# Side-chain changes at an antibody interface with ribosomal protein uL29

The target was large ribosomal subunit protein uL29 from Oenococcus oeni.

Target sequence: MKASEIKGLSRDDLLKREKDAKEELFNLRFQQAAGQLENTARLSTVKKDIARIKTELWAQEIAAEKAKA

Starting antibody Fv, with each chain numbered sequentially: VH: QVQLVESGGGVVRPGRSLRLSCAASGFTFSIFDMNWVRQAPGKGLEWVAYINYEGDEKYYRDSVKGRFTISRDDSKNTLYLQMNSLRTEDTAVYYCARSNHVMIADDEDYGFLGVWGLGTTVTVSS VL: DIVMTQSPLSLSVTPGEPASISCRSSQSLLYSNGNNLLDWYLQKPGHSPQLLIYLASKRDSGVPDRFSGSGSGTEYTLKISRVEAEDVGVYYCMQNYQTPSTFGQGTKLEIK

The predicted pose of the binder on its target:
Amino acid sequence: MKASEIKGLSRDDLLKREKDAKEELFNLRFQQAAGQLENTARLSTVKKDIARIKTELWAQEIAAEKAKA
Amino acid sequence: QVQLVESGGGVVRPGRSLRLSCAASGFTFSIFDMNWVRQAPGKGLEWVAYINYEGDEKYYRDSVKGRFTISRDDSKNTLYLQMNSLRTEDTAVYYCARSNHVMIADDEDYGFLGVWGLGTTVTVSS
Amino acid sequence: DIVMTQSPLSLSVTPGEPASISCRSSQSLLYSNGNNLLDWYLQKPGHSPQLLIYLASKRDSGVPDRFSGSGSGTEYTLKISRVEAEDVGVYYCMQNYQTPSTFGQGTKLEIK
Repeated sequence: MKASEIKGLSRDDLLKREKDAKEELFNLRFQQAAGQLENTARLSTVKKDIARIKTELWAQEIAAEKAKA
Repeated sequence: QVQLVESGGGVVRPGRSLRLSCAASGFTFSIFDMNWVRQAPGKGLEWVAYINYEGDEKYYRDSVKGRFTISRDDSKNTLYLQMNSLRTEDTAVYYCARSNHVMIADDEDYGFLGVWGLGTTVTVSS
Repeated sequence: DIVMTQSPLSLSVTPGEPASISCRSSQSLLYSNGNNLLDWYLQKPGHSPQLLIYLASKRDSGVPDRFSGSGSGTEYTLKISRVEAEDVGVYYCMQNYQTPSTFGQGTKLEIK
């Protein structure tokens, strides 16, 4: 997931994408623990996607807090 | 407005347990890492525990490991600290604190304690 | 654990005069990306702590520009260019370079 795909998404869209990515990460970690993970590169990619989504969520939230102050 | 309010403090004898709560409001609780920080009477600040926003990474200062458990319930916007086997040296005001984050690299962030609660007092005495 | 040492532990300042508080760490807080992972907090009398400075030199939103942070590695300084009555309280430095996060012992600022 590219940074350009994330910027400008609504908070609700970002939260949904984070939830979906976290569910995939949970399934991948379960597969890895059971010795069944075939695509180990996907684990790293999903972690990076979560980090990018979190960064945008934090930025939007802090900006909203400053606007209210 | 952004606010953190702790509760559950009290006076207990050594060896007893208490559960602290921290009610969060005015922000999206589920995306922020959280901390407990304490301050003994007349003393400085002491970090106690941390939980990431996912709830799957928890860290404790050594003196409380095995006795204290940090947890969160995002559906209730609440942070918890379960304190077991309390000792007199645990006597303090306990603050919850929200980590604010900035990115310092493409995939690395830095957290600092940007929002603090009002504090709740725990007194452990015989 | 990283030990954080503040000096002085107590400071009495005439209003309008500058103040300077030092913080030294037992090991470097300079991260590989060039950032210094040290923050400053103020606890006013009867209040919860509040953030002043993060990453050694960045002011939090709403913090007056008379507050400035500097330093690198193991030595850091918080300066107040002109002390005001509202600046009284206890100042803490904090490292978040490694777990456990640790605070300095605090510097109490008073007005003469």

All structures and outcomes described here were predicted by computation, and none was measured in an assay.

## CDR-H1, CDR-H2 and the base of CDR-H3

The first trial changed heavy-chain Thr28 to Ala in CDR-H1 and Arg98 to Lys at the base of CDR-H3, and gave a poorer predicted binder. In the starting design, Thr28 hydrogen-bonded to the target's Arg11 and Glu61, while Arg98 formed a salt bridge with its Glu65. The variant could not be placed reliably on the target. Removing the threonine hydroxyl or shortening the basic side chain could have been responsible, but the two effects were not separated. The starting design remained the parent, the best design so far and the basis for the next trial.

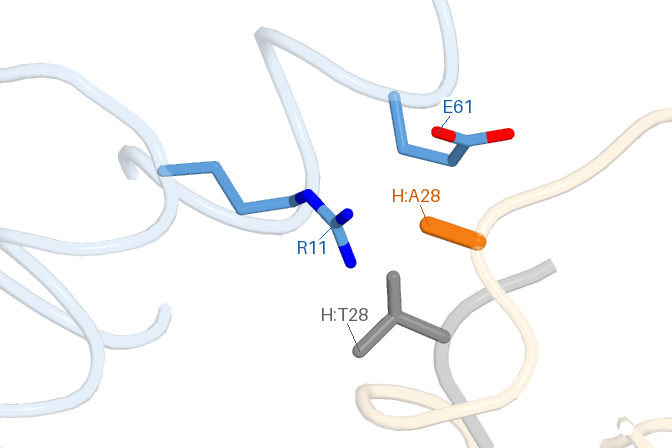
Heavy-chain Thr28 to Ala beside target Arg11 and Glu61, with the old side chain in gray, the new one in orange and target residues in blue. These views use one predicted model apiece and draw its polar contacts as dashes; the description keeps to bonds found in a majority of the models.

Mutating heavy-chain Glu54 to Asp in CDR-H2 left predicted affinity about the same. The glutamate had only grazed target Lys22, whereas the aspartate lay against it and formed a salt bridge. However, the new carboxylate also sat near target Glu18, and repulsion there may have offset the attraction. The mutation was not kept.

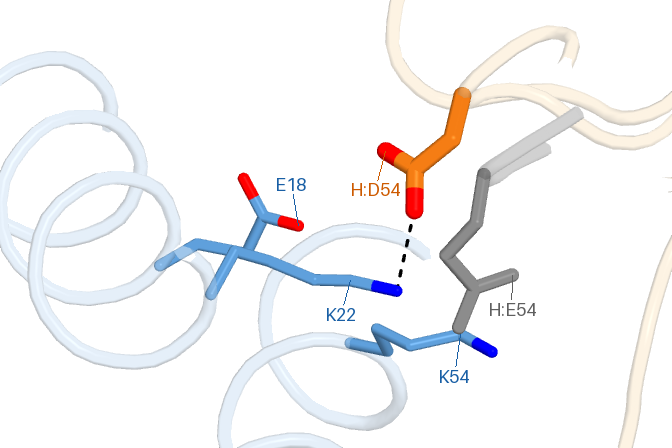
Heavy-chain Glu54 to Asp with target Glu18, Lys22 and Lys54.

Heavy-chain Phe27 to Tyr, in CDR-H1, made no appreciable difference to predicted affinity. Either ring made only marginal contact with the target's Glu61 and Glu65, so the added hydroxyl apparently found no useful partner. The parent retained Phe27.

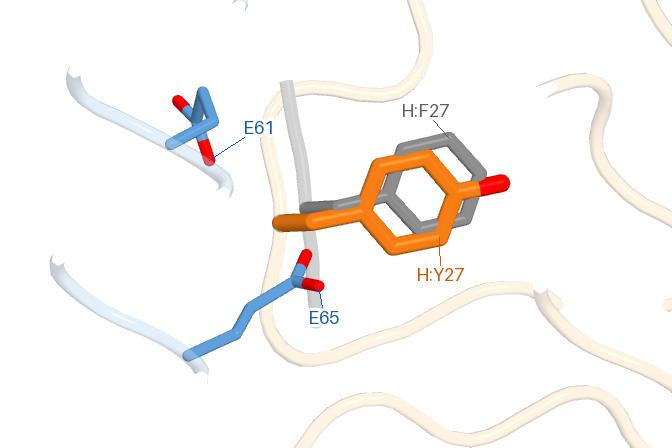
Heavy-chain Phe27 to Tyr near target Glu61 and Glu65.

When heavy-chain Tyr53 was changed to Asp in CDR-H2, predicted affinity increased. The tyrosine had hydrogen-bonded to target Glu18 and rested against that residue, Lys22 and Lys54. Aspartate exchanged these contacts for salt bridges with the target's Lys22 and Lys54. Pairing with the lysines seemed to outweigh both the lost ring and the like charge of nearby Glu18. This variant became the parent.

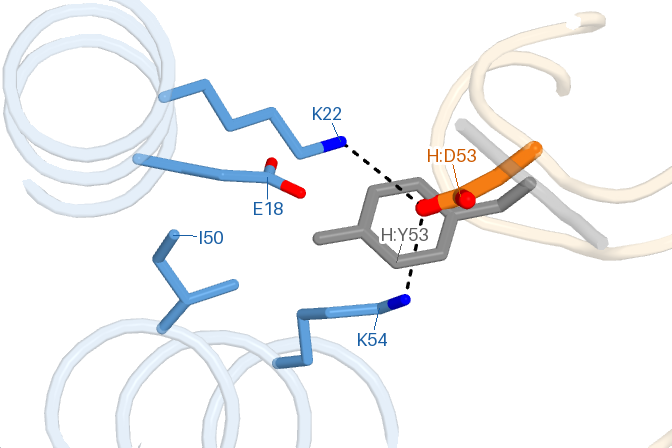
Heavy-chain Tyr53 to Asp among target Glu18, Lys22, Ile50 and Lys54.

## The loops around target Trp58

A trial combining heavy-chain Phe27 to Ile and Ile31 to Phe, both in CDR-H1, produced a far poorer predicted binder. Ile31 had nestled against the target's Leu57 and Trp58, with a backbone hydrogen bond to the tryptophan, whereas Phe27 was peripheral. The variant had no dependable binding geometry. A phenyl ring may have been too bulky for position 31, although a contribution from position 27 could not be excluded. Both mutations were discarded.

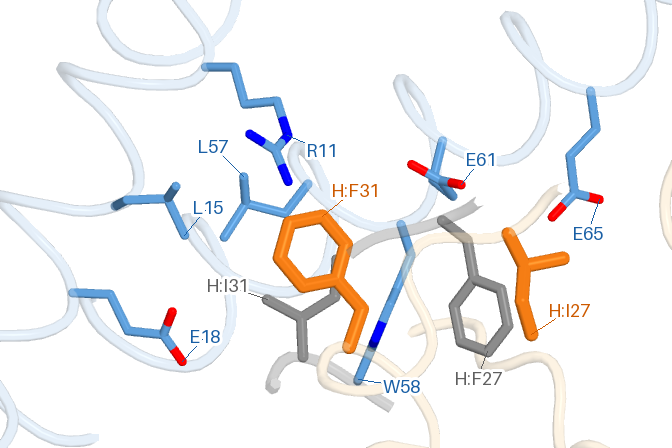
Heavy-chain Ile31 to Phe and Phe27 to Ile, with target residues including Leu57, Trp58, Glu61 and Glu65.

Heavy-chain Ser30 to Phe in CDR-H1 was paired with His101 to Trp in CDR-H3, and predicted affinity decreased sharply. Ser30 had made no consistent contact, but His101 had leaned on target Trp58. The modelled complex was too uncertain to show new contacts. Crowding by the larger indole at position 101 was a plausible cause, as was disturbance of CDR-H1 by the phenylalanine. The parent was unchanged.

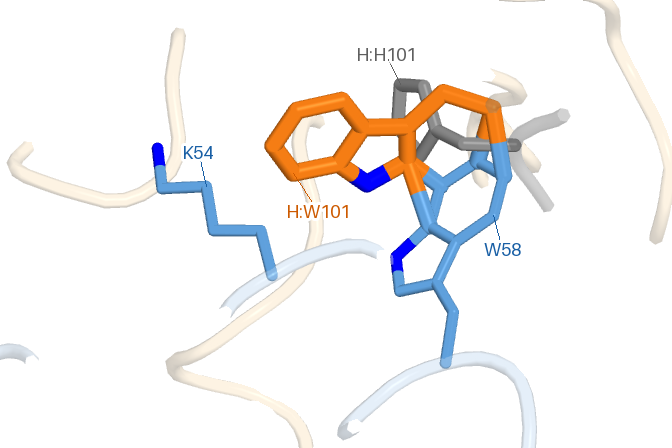
Heavy-chain His101 to Trp beside target Lys54 and Trp58.

With heavy-chain Leu113 changed to Met in CDR-H3, predicted affinity was essentially unaltered. Neither residue engaged the target consistently, so this exchange of hydrophobic side chains presumably had little bearing on the interface. Leu113 stayed.

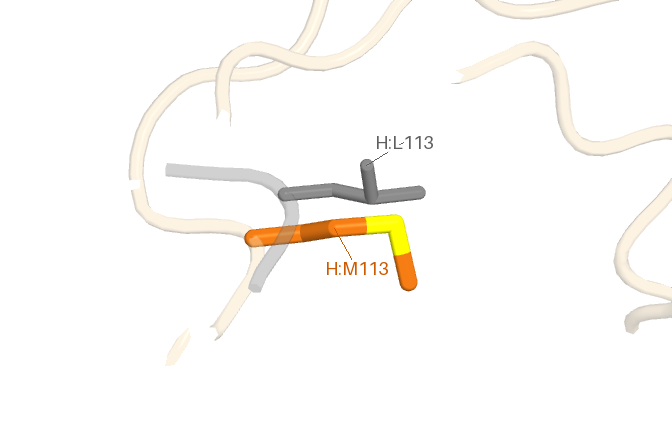
Heavy-chain Leu113 to Met, with no target residue near enough to be shown.

Two CDR-H3 mutations, heavy-chain His101 to Ile and Asp106 to Tyr, together gave a much poorer predicted binder. In the parent, His101 contacted target Trp58, and Asp106 just reached the target's Lys48 and Ala51. No trustworthy arrangement emerged for the variant, which was set aside. The flat, compact imidazole may have suited Trp58 better than either a branched aliphatic group or an indole, but each of those replacements had been accompanied by another mutation.

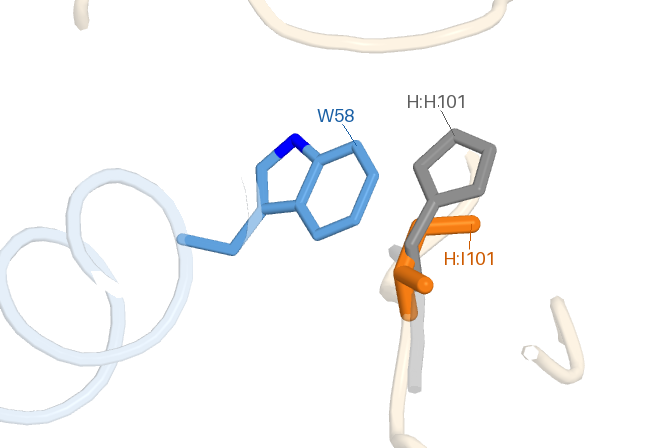
Heavy-chain His101 to Ile next to target Trp58.

## Polar contacts with target Glu61 and Glu65

The next trial changed heavy-chain Thr28 to Gln, Asp53 back to Tyr and Arg98 to Lys, and predicted affinity decreased greatly. The replaced residues had supplied, respectively, hydrogen bonds to the target's Arg11 and Glu61, salt bridges to its Lys22 and Lys54, and the salt bridge to its Glu65. What survived was unclear because the variant's placement was unreliable. Tyr53 had already compared unfavorably with Asp and probably explained part of the decrease. None of these mutations was carried forward.

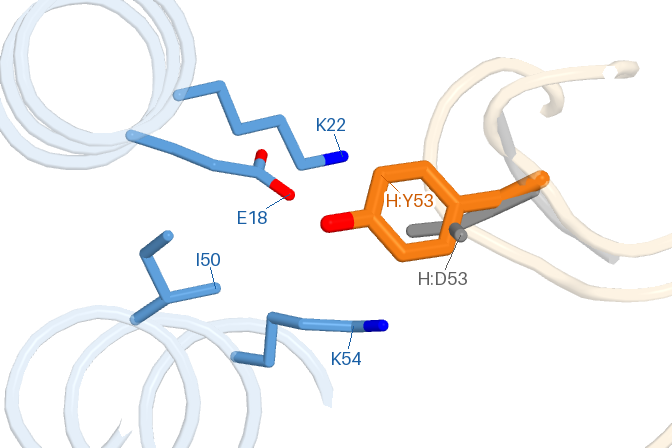
Heavy-chain Asp53 to Tyr, superimposed on the parent's pose, with target Glu18, Lys22, Ile50 and Lys54.

On its own, heavy-chain Arg98 to Tyr yielded a far poorer predicted binder. Arginine had paired with target Glu65, which an uncharged phenol could not do in the same way, and the variant adopted no well-defined position on the target. This single mutation showed that position 98 mattered, most likely through its charge, though a poor fit of the ring was also possible. The parent kept Arg98.

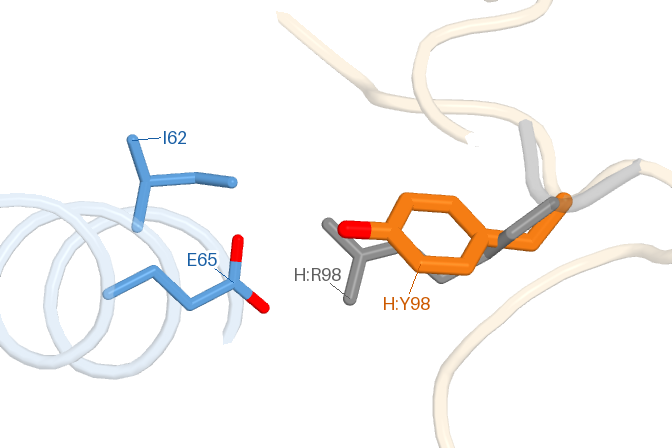
Heavy-chain Arg98 to Tyr, overlaid on the parent's pose, near target Ile62 and Glu65.

## CDR-H3 along the target helix and the flanking loops

Heavy-chain Glu54 to Asp was then combined with Asp109 to His in CDR-H3, giving a far better predicted binder. In this parent Glu54 already lay against target Lys22 and formed a salt bridge with it, and Asp54 did the same. Asp109 had contacted only target Trp58. His109 preserved that contact, packed against target Ala51, and hydrogen-bonded to the Ala51 backbone and to target Thr55. Nearby, heavy-chain Met103 gained contact with target Ala51, and heavy-chain Asp106 and Asp107 with target Lys48.

Histidine offers both a ring for packing and nitrogens for hydrogen bonding, which suits a helical surface of mixed polarity. It was the likelier source of the gain, since Asp54 alone had been neutral, although that earlier comparison was made with Tyr53 present. Both mutations entered the parent.

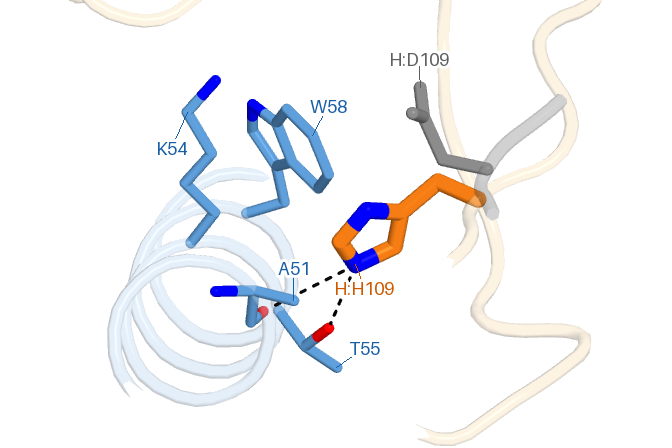
Heavy-chain Asp109 to His with target Ala51, Lys54, Thr55 and Trp58.

Heavy-chain Thr28 to His was introduced with light-chain Tyr31 to Asp in CDR-L1 and light-chain Lys58 to Asn in CDR-L2, and predicted affinity increased. His28 maintained the threonine's hydrogen bonds to the target's Arg11 and Glu61, including the backbone bond to Glu61, and additionally packed against both residues. Neither light-chain position made persistent contact before or after mutation. The added packing was therefore the simplest explanation, though it was not tested in isolation. All three mutations were carried forward.

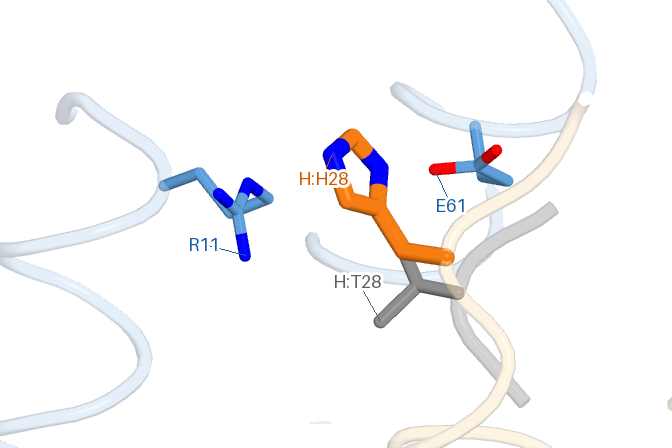
Heavy-chain Thr28 to His beside target Arg11 and Glu61.

Changing heavy-chain Asp54 to Arg, Arg98 to Lys and Asn100 to Val made the design a much poorer predicted binder. Arg54 still touched target Lys22 but replaced a salt bridge with an encounter between positive charges. Lys98 preserved the bridge to target Glu65, while Val100, in CDR-H3, gave up a faint contact with target Ile62. Heavy-chain Phe27 also lost the packing it had by then acquired against target Glu61, and heavy-chain His109 lost its bond to the target's Ala51 backbone. Repulsion at Lys22 was the most evident liability, without being an established cause. The variant was dropped.

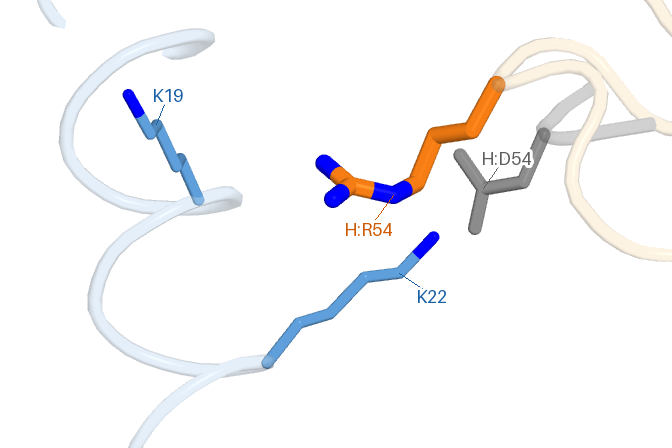
Heavy-chain Asp54 to Arg near target Lys19 and Lys22.

## Contacts at target Arg11 and within CDR-H3

With heavy-chain His28 to Thr, heavy-chain Met103 to Leu and light-chain Ser32 to Ile, predicted affinity decreased. Thr28 kept the hydrogen bonds to target Arg11 and Glu61 but lacked the histidine's packing. Met103 had rested on target Ala51, whereas the shorter, branched leucine merely brushed target Thr55. The light-chain position, in CDR-L1, had no stable contact in either form. Elsewhere, heavy-chain His109 lost its bond to the Ala51 backbone, while heavy-chain Asp54 gained packing against target Lys22. A looser fit at positions 28 and 103 could have accounted for the result, and the parent stood.

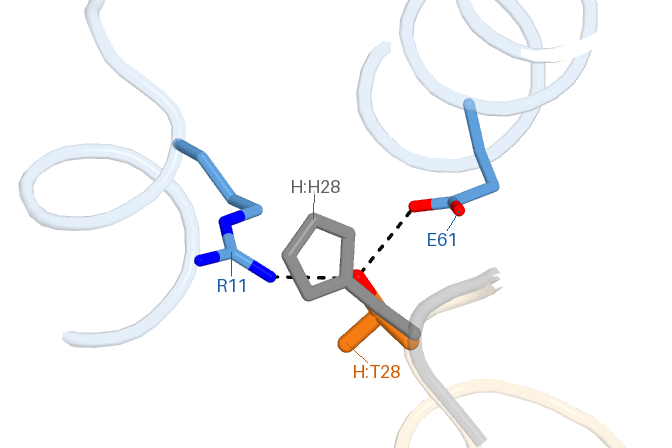
Heavy-chain His28 to Thr with target Arg11 and Glu61.

Pairing heavy-chain His28 to Thr with His109 to Glu gave a far poorer predicted binder. Thr28 retained the hydrogen bonds and the packing against target Arg11, but no longer packed against target Glu61. Glu109 stayed against target Trp58 and formed a salt bridge with target Lys54, yet lost the histidine's contacts with the target's Ala51 and Thr55. Heavy-chain Asp54 again settled against target Lys22. Because Asp and Glu at position 109 both occurred in much poorer predicted binders, the histidine's fit appeared more valuable than an additional charge pair. Neither mutation was kept.

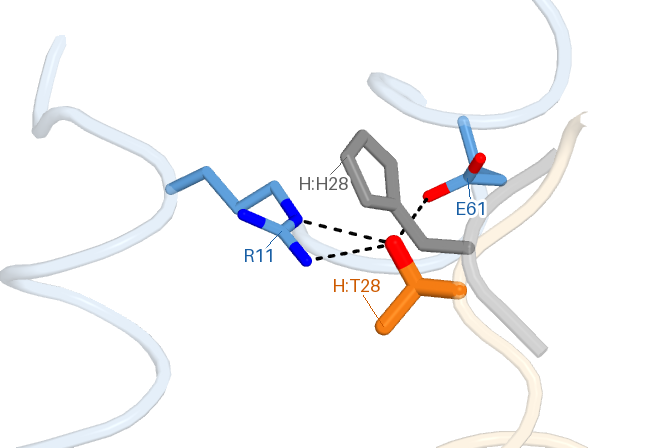
Target Arg11 and Glu61 around the heavy-chain His28 to Thr mutation.

When heavy-chain His28 to Thr was combined with His101 to Gly, predicted affinity decreased. Thr28 held only its hydrogen bonds to target Glu61, losing Arg11, and Gly101 scarcely reached target Trp58. Neighboring contacts shifted: heavy-chain Asp33 met target Trp58 and formed a salt bridge with target Lys54, and heavy-chain Phe32 reached target Ile62. Meanwhile, heavy-chain Phe27, Met103 and Asp106 lost their packing against the target's Glu61, Ala51 and Lys48, respectively. The new contacts may have partly compensated for the missing rings, but the variant did not replace the parent.

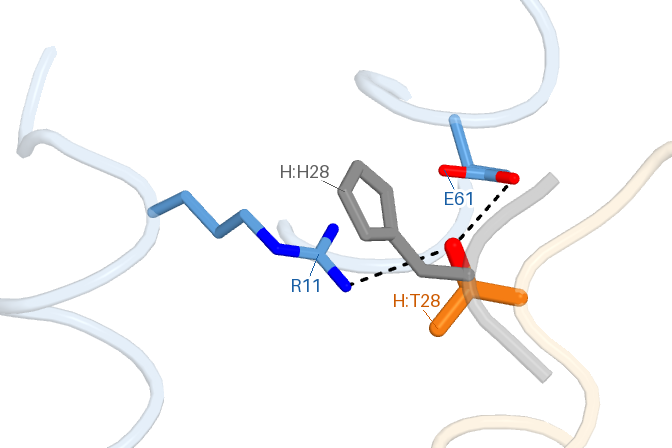
Position 28 of the heavy chain, changed from His to Thr, near target Arg11 and Glu61.

## The interface as a whole

The best design was the parent formed in the twelfth trial, a far better predicted binder than the starting Fv, with a confidently modelled interface. It carried heavy-chain Thr28 to His, Tyr53 to Asp, Glu54 to Asp and Asp109 to His, together with light-chain Tyr31 to Asp and Lys58 to Asn.

Final sequence: VH: QVQLVESGGGVVRPGRSLRLSCAASGFHFSIFDMNWVRQAPGKGLEWVAYINDDGDEKYYRDSVKGRFTISRDDSKNTLYLQMNSLRTEDTAVYYCARSNHVMIADDEHYGFLGVWGLGTTVTVSS VL: DIVMTQSPLSLSVTPGEPASISCRSSQSLLDSNGNNLLDWYLQKPGHSPQLLIYLASNRDSGVPDRFSGSGSGTEYTLKISRVEAEDVGVYYCMQNYQTPSTFGQGTKLEIK

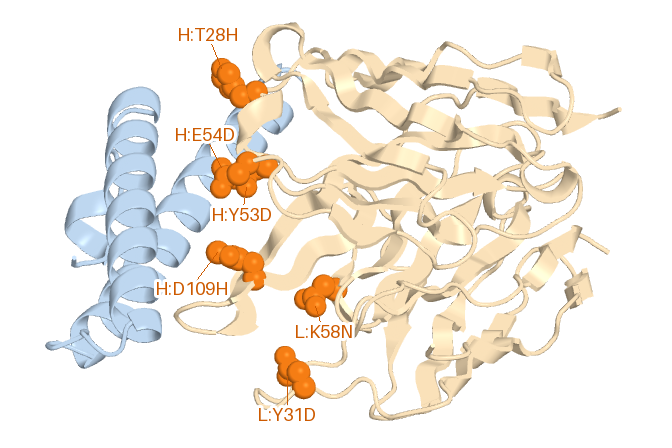
The final complex, with the target in pale blue, the binder in pale orange and side chains that differ from the start as orange spheres.

The predictions favored an interface carried by the heavy chain. Around target Trp58, they preferred close packing by heavy-chain Ile31, Phe32, His101 and His109, with the last also hydrogen-bonding to the target's Ala51 and Thr55. Heavy-chain Met103, Asp106 and Asp107 extended the contact along the helix to target Ala51, Lys48 and Lys47. On the charged flanks, the predictions favored acidic residues at heavy-chain positions 53 and 54 for the target's Lys22 and Lys54 patch, arginine at 98 for its Glu65, and a residue able to both pack and hydrogen-bond, such as histidine, at 28 for its Arg11 and Glu61.

The predictions disfavored tyrosine at heavy-chain positions 53 and 98, the only preferences established by single mutations. Combined trials also argued, less directly, against a positive charge at heavy-chain position 54, an acidic residue at 109, a bulky ring at 31, and Trp, Ile or Gly in place of His101.